# Reading a mixed surface: a helical minibinder against BldC

Some protein surfaces offer a binder one dominant feature, such as a deep greasy pocket or a strongly charged patch. The site considered here offers neither. Basic side chains lie close to exposed aromatic and aliphatic ones, an acidic residue sits near the far edge, and stretches of backbone are open to hydrogen bonding. A binder must therefore satisfy charge, polarity and hydrophobic surface within a small area.

The target is a BldC family transcriptional regulator from Actinomycetota, a family of DNA-binding proteins. The binder is an 89-residue helical minibinder. All structures, and all judgements of how well a candidate should bind, were computed by a structure prediction model that scored the interface; nothing was measured.

Target sequence: MTVQNHSFDAQDALLTPSEVAKLFRVNPKTVTRWARAGKLSAIRTLGGHRRFRASEIQRCLEEMSGEEPA

Starting binder: SSEKEEQKKLLKFYGNAIKFYEKLLKKLKKLPDSKEVKELIKDVKILLKLFKKIYKRVENGEFYDDALMSKIVDTFLEVRKRRKELAAQ

Structure prediction before any mutation:
Amino acid sequence: MTVQNHSFDAQDALLTPSEVAKLFRVNPKTVTRWARAGKLSAIRTLGGHRRFRASEIQRCLEEMSGEEPA
Amino acid sequence: SSEKEEQKKLLKFYGNAIKFYEKLLKKLKKLPDSKEVKELIKDVKILLKLFKKIYKRVENGEFYDDALMSKIVDTFLEVRKRRKELAAQ
């Protein structure tokens, strides 16, 4: 059996730069700047728009306060 | 979902960050002196000052400051990068 388990996908909604900006309380242009600089991992759509994995953004916020995911 | 509830969550978040980075700063100051350790200490000190500033803003009911938050996250991302580089030595 070669099916990857669903835990990879279970919490992985894709966020727009605007949605990420709301979580960090910054301008969406700032989020785009971070992605361009390689500071946040982004996925590109076929139309070239950036998306961000919700789990990765949550991890970044937790790390910022000094918390580590289990 | 009151303004008070959001204030409490933010104060907890930034308060935890202050405690963590104060402890980190103490640990870093005990390491052998190097360019990498000095640069990380410099960035952690900046990050602490910024977290204390936003903590006071939130205490005063000021929950949004794009410039301050952008600088906090920029500095945090630099601290994270430097910590990873130091750990790889």

On the target, R25, R33 and K39 supply positive charge, F24, W34, L61 and M64 supply hydrophobic surface, and E63 supplies negative charge. The binder met them mainly with helix 1 and helix 3. In helix 1, E6 formed a salt bridge with R25, and F13 lay against L61, M64 and S65. In helix 3, V73 touched F24, W34 and M64, D74 paired with R33 and K39, F76 covered E63 and M64, and R80 formed a salt bridge with E63. Each candidate below was compared with the parent, meaning the best-ranked design up to that point.

## D74A with L77Y

The candidate carrying D74A and L77Y ranked level with the parent, which was kept. Both positions are in the binder's helix 3. D74 had formed salt bridges with R33 and K39 and a hydrogen bond to W34; A74 kept only a marginal contact with K39. L77 had packed against W34 and K39, whereas the side chain of Y77 contacted K39 and hydrogen-bonded to its backbone. The new polar contact may have offset the lost charge pairing, but the two mutations were not separated.

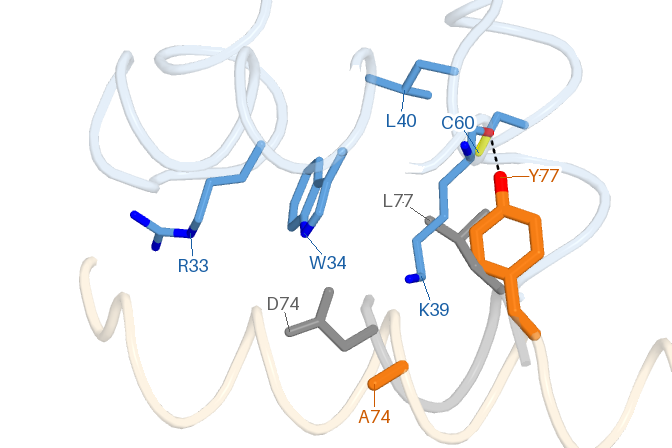
Close-up of D74A and L77Y, with the old side chains in gray, the new ones in orange and target residues R33, W34, K39, L40 and C60 in blue. Only one of the repeated predictions is pictured each time, with dashes for its possible hydrogen bonds; the text counts only contacts that most of the models share.

## F76A

F76A, a single mutation in helix 3, ranked far lower, so the parent stayed in place. The phenylalanine had covered E63 and M64 on the target; the alanine reached only M64. Binder residue R80 picked up extra contact with E63, without rescuing the ranking. The likely reason is the loss of a large hydrophobic side chain where the target presents M64.

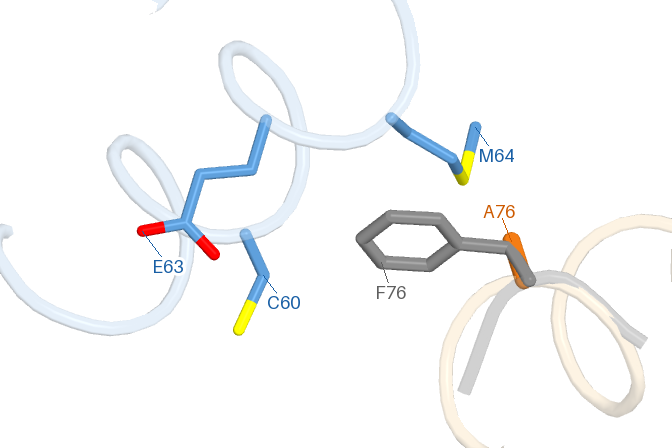
Close-up of F76A with target residues C60, E63 and M64.

## V73A with R80F

Combining V73A and R80F in helix 3 gave a candidate that ranked far lower, and it was dropped. V73 had touched F24, W34 and M64, and R80 had formed a salt bridge with E63. In the candidate, the model could not place either new side chain with confidence. One mutation removed hydrophobic bulk and the other removed a charge opposite E63, so either could plausibly have hurt; the pair does not show which mattered more.

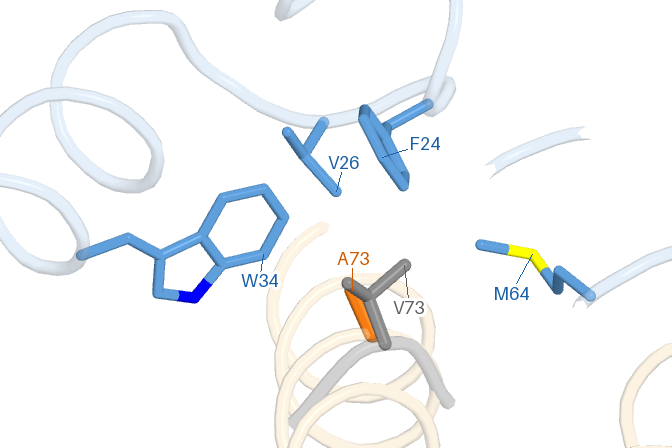
Close-up of V73A with target residues F24, V26, W34 and M64.

## Y21R with M69N

Y21R in helix 1 and M69N in helix 3 together ranked far higher than the parent, and this candidate became the new parent. The side chain of R21 hydrogen-bonded to the backbone of E63 and M64, just as Y21 had. N69 still packed against R25 but added a side-chain hydrogen bond to its backbone, which M69 had not made. D74 also gained contact with W34. A plausible reading is that polar or charged groups suited these spots better, with R21 near the acidic E63 and N69 beside exposed backbone. The gain belongs to the pair, since neither mutation was tested alone.

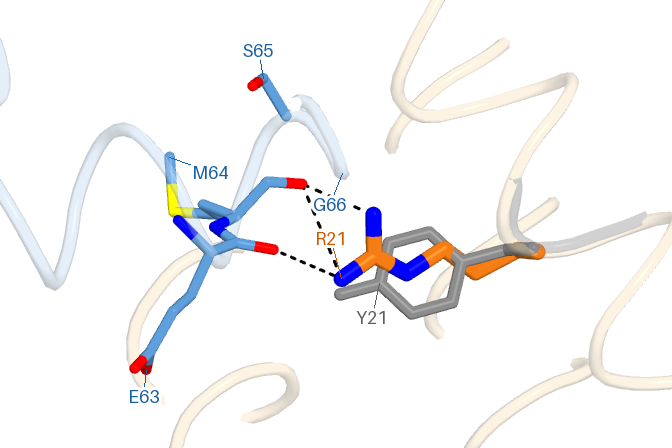
Close-up of Y21R with target residues E63, M64, S65 and G66.

## F76R

F76R ranked lower than the parent and was not carried forward. In the parent, F76 touched C60, E63 and M64. R76 formed a salt bridge with E63 and still packed on E63 and M64, but lost C60. Nearby, V73 lost its contact with M64, and D74 its packing on W34. The opposite charge was evidently no full substitute for the aromatic ring, probably because part of this surface is hydrophobic.

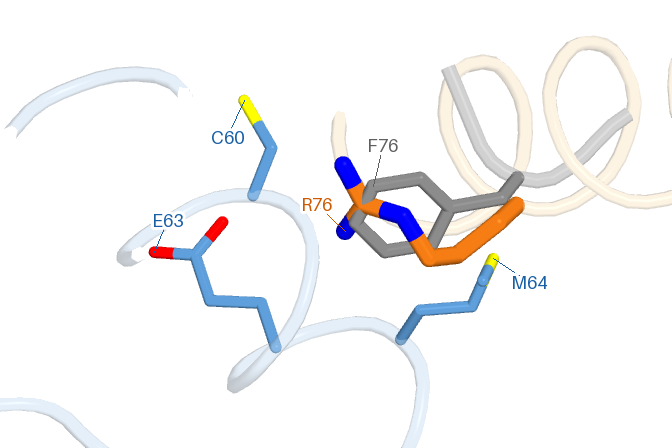
Close-up of F76R with target residues C60, E63 and M64.

## S70N

Changing S70 to asparagine, again in helix 3, gave a candidate that ranked lower, leaving the parent unchanged. S70 had made only marginal contacts with V26, T30, R33 and W34. N70 packed against V26 and T30 and hydrogen-bonded to T30, so its own contacts improved. Elsewhere, binder residue Y64 lost its packing on R25. The larger side chain may have been hard to accommodate, though the contacts do not prove it.

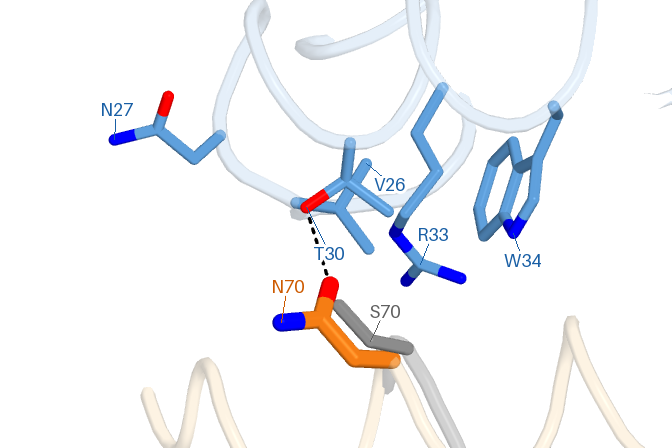
Close-up of S70N with target residues V26, N27, T30, R33 and W34.

## E6R with S70H

The candidate with E6R in helix 1 and S70H in helix 3 ranked far lower, and the parent was retained. E6 had formed a salt bridge with R25; R6 made no steady contact with the target. H70 packed on T30 and W34, but L10 lost its contact with R25, and D74 its salt bridge with R33. Placing a positive charge near the target's R25 probably cost an attraction and added repulsion. How much S70H contributed cannot be told.

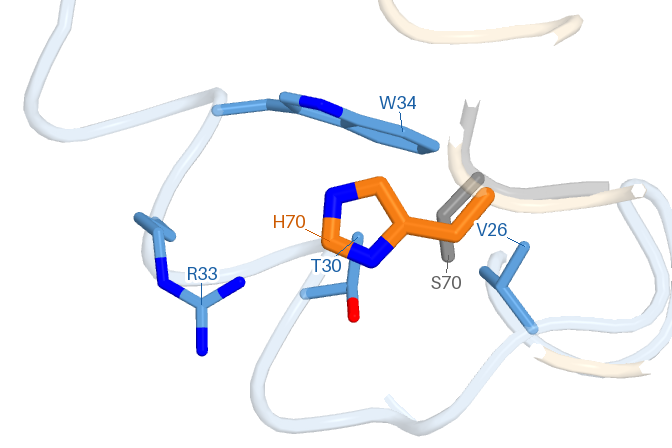
Close-up of S70H with target residues V26, T30, R33 and W34.

## Y64D with V73M

With Y64D in a loop and V73M in helix 3, the candidate ranked far lower and was set aside. Y64 had packed on R25, and D64 replaced that contact with a salt bridge. M73 touched the same three target residues as V73: F24, W34 and M64. The only listed loss was D74's packing on W34. These contacts do not explain so large a drop, and the two mutations were not separated.

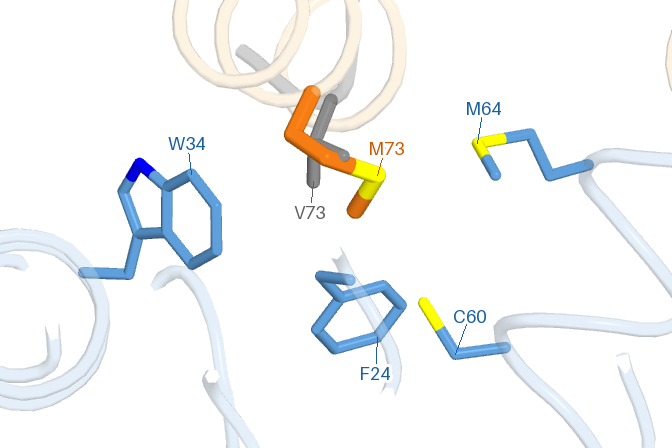
Close-up of V73M with target residues F24, W34, C60 and M64.

## L10E with F63E

L10E in helix 1, paired with F63E in a loop, ranked lower, so the parent was kept. L10 had packed on R25; E10 did the same and added a salt bridge. F63 had only grazed R25, and E63 of the binder made no steady contact. On contacts alone, the change at position 10 looked favorable, so the listed interactions leave the lower ranking unexplained.

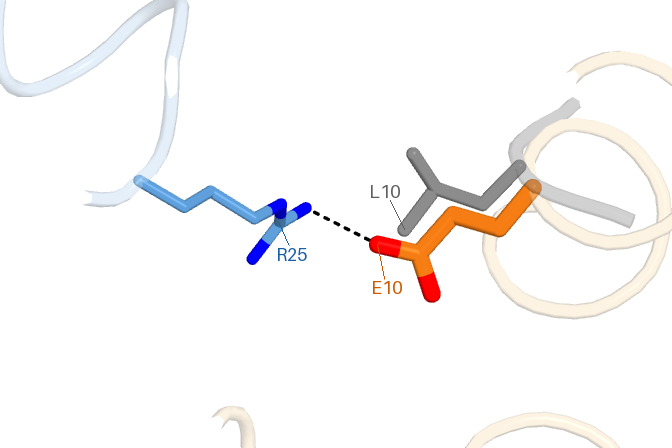
Close-up of L10E with target residue R25.

## V73Y

V73Y ranked higher than the parent and took its place. V73 had packed on F24, W34 and M64. Y73 kept F24 and W34, exchanged M64 for K39 and L40, and hydrogen-bonded through its side chain to the backbone of K39. D66 also gained a hydrogen bond to T30. There were costs: D74 lost its salt bridge with R33 and its packing on W34, and F76 lost C60. A larger aromatic side chain with a polar hydroxyl probably suited this mixed surface better than the smaller valine.

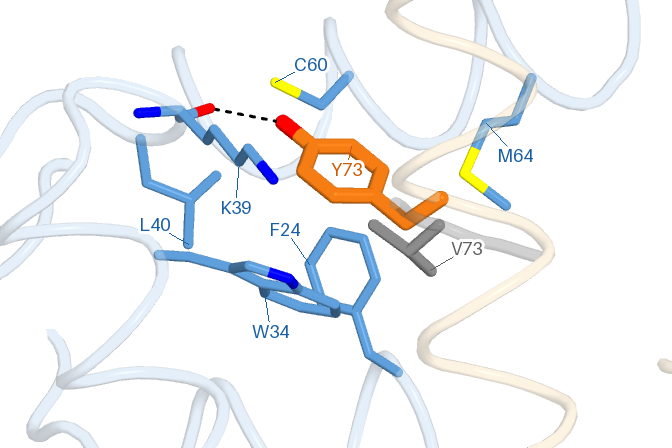
Close-up of V73Y with target residues F24, W34, K39, L40, C60 and M64.

## R21E with F76W

R21E and F76W together left the ranking about where it was, and the parent was not replaced. E21 lost the hydrogen bonds that R21 had made to the backbone of E63 and M64, perhaps because its negative charge sat poorly near E63. W76 kept F76's contacts with E63 and M64 and added C60. The larger aromatic may have compensated for the loss in helix 1, but the combined test cannot confirm that.

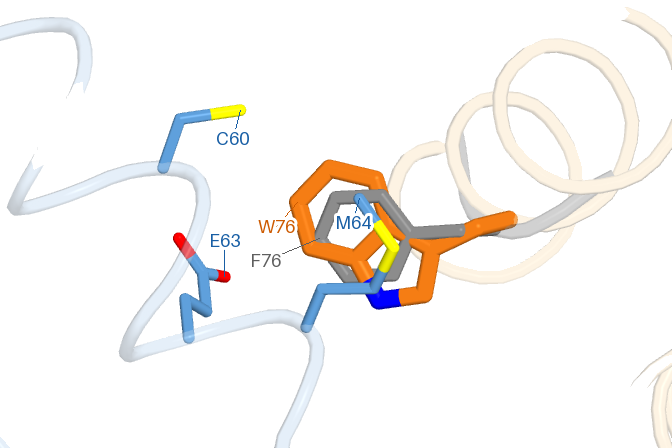
Close-up of F76W with target residues C60, E63 and M64.

## Y73H

Y73H ranked far lower than the parent and was rejected. Y73 had reached F24, W34, K39 and L40 and hydrogen-bonded to the backbone of K39. H73 touched F24, W34 and M64 and hydrogen-bonded to the backbone of F24, giving up K39 and L40. D74 regained its salt bridge with R33 and its packing on W34, yet the ranking still fell. Histidine is smaller and more polar than tyrosine, which probably made it a weaker match for this surface.

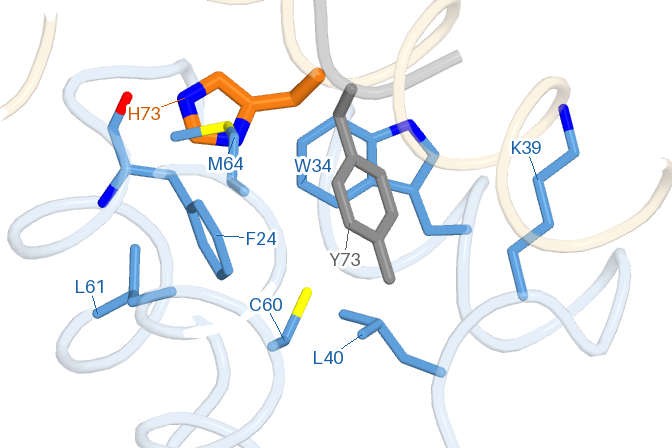
Close-up of Y73H with target residues F24, W34, K39, L40, C60, L61 and M64.

## A17Y with F63Y

A17Y in helix 1 and F63Y in a loop gave a candidate that ranked far lower, and the parent remained. A17 had packed on S65 and shared a backbone-to-backbone hydrogen bond with it. Y17 packed on M64 and S65 but lost that bond, while neighboring F13 lost its contacts with L61, M64 and S65. Position 63 grazed R25 before and after. The bulk of Y17 probably displaced F13, although F63Y was not tested separately.

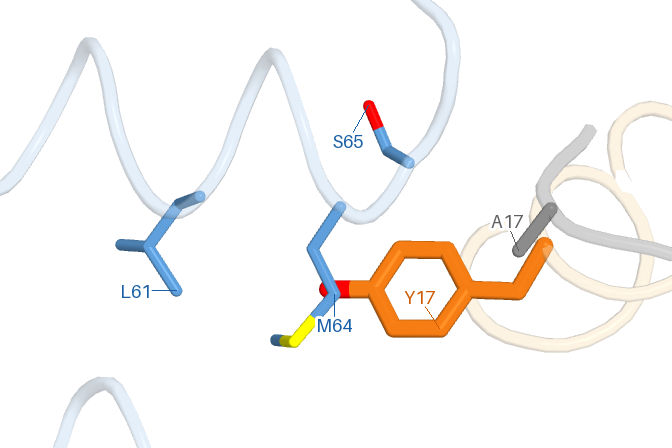
Close-up of A17Y with target residues L61, M64 and S65.

## L10M

L10M ranked level with the parent, which was kept. Both side chains packed on R25. Leucine and methionine are similar in size and both hydrophobic, so a near-neutral result fits.

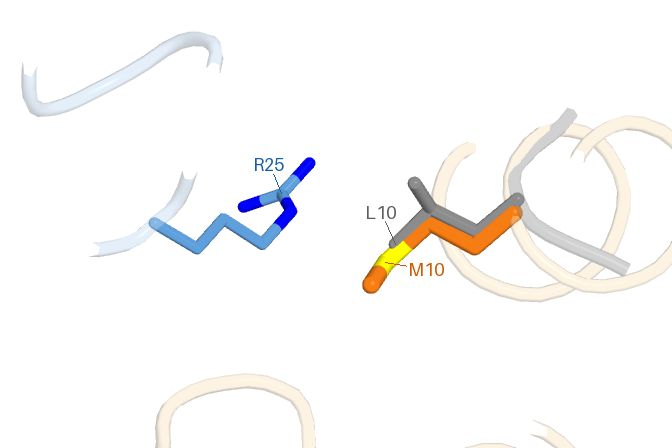
Close-up of L10M with target residue R25.

## R83Y

R83Y, toward the end of helix 3, made no real difference to the ranking, and the parent stayed. Neither R83 nor Y83 made steady contact with the target, which probably explains the indifference.

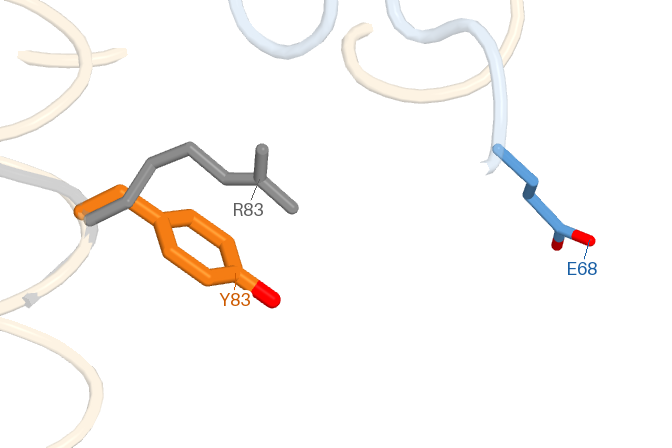
Close-up of R83Y with target residue E68.

## L10D

L10D also ranked level with the parent and was not adopted. D10 exchanged L10's packing on R25 for a salt bridge. S70 gained a hydrogen bond to R33, while D74 lost one to W34. Since E6 already paired with R25, a second acid there may have added little.

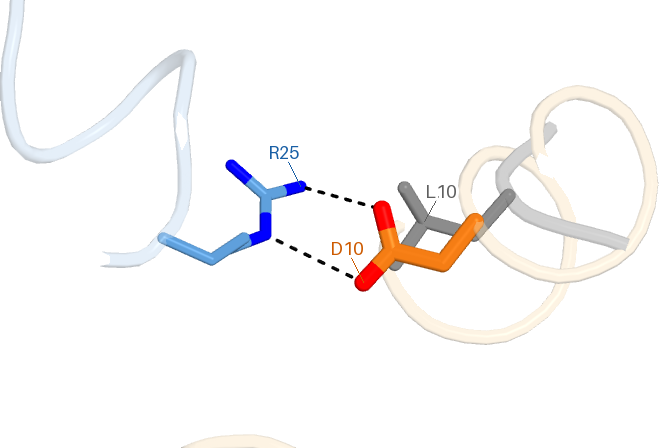
Close-up of L10D with target residue R25.

## The best design and what this target wants

The best-ranked design was the parent carrying Y21R, M69N and V73Y, which ranked far higher than the starting binder.

Final binder: SSEKEEQKKLLKFYGNAIKFREKLLKKLKKLPDSKEVKELIKDVKILLKLFKKIYKRVENGEFYDDALNSKIYDTFLEVRKRRKELAAQ

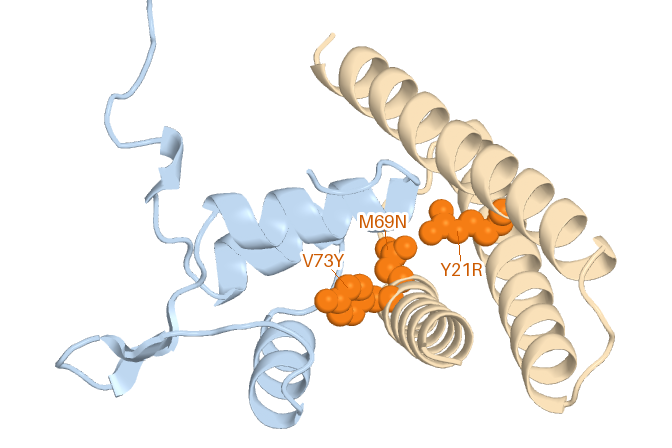
The whole final complex, with the target in pale blue, the binder in pale orange and the side chains that differ from the start shown as orange spheres.

The predictions favor a binder whose helix 3 presents aromatic surface at positions 73 and 76. At 73, tyrosine outranked valine, and histidine fell far behind tyrosine; alanine and methionine also appeared in much lower-ranked candidates, but each with a second mutation. At 76, phenylalanine outranked both alanine and arginine, and tryptophan was tolerated alongside R21E. A salt bridge to E63 did not make up for a lost ring.

Around this center, the predictions favor polar and charged partners. N69 and R21 arrived together in a much better candidate, so their shares are unknown, and R21 may not be essential, since R21E with F76W ranked level. An acid at position 6 suits the target's R25, and reversing that charge is best avoided, though the evidence came with S70H. Position 10 accepted leucine, methionine or aspartate; glutamate ranked lower only in company with F63E. D74 makes attractive contacts with K39 and W34, yet its loss was tolerated alongside L77Y.

Small residues look safest at 17 and 70. Larger ones there ranked lower every time, although only S70N was tested alone. Position 83, which does not touch the target, offers little leverage. The broader lesson is that a new contact is not automatically a gain: several candidates added a salt bridge or hydrogen bond and still ranked lower.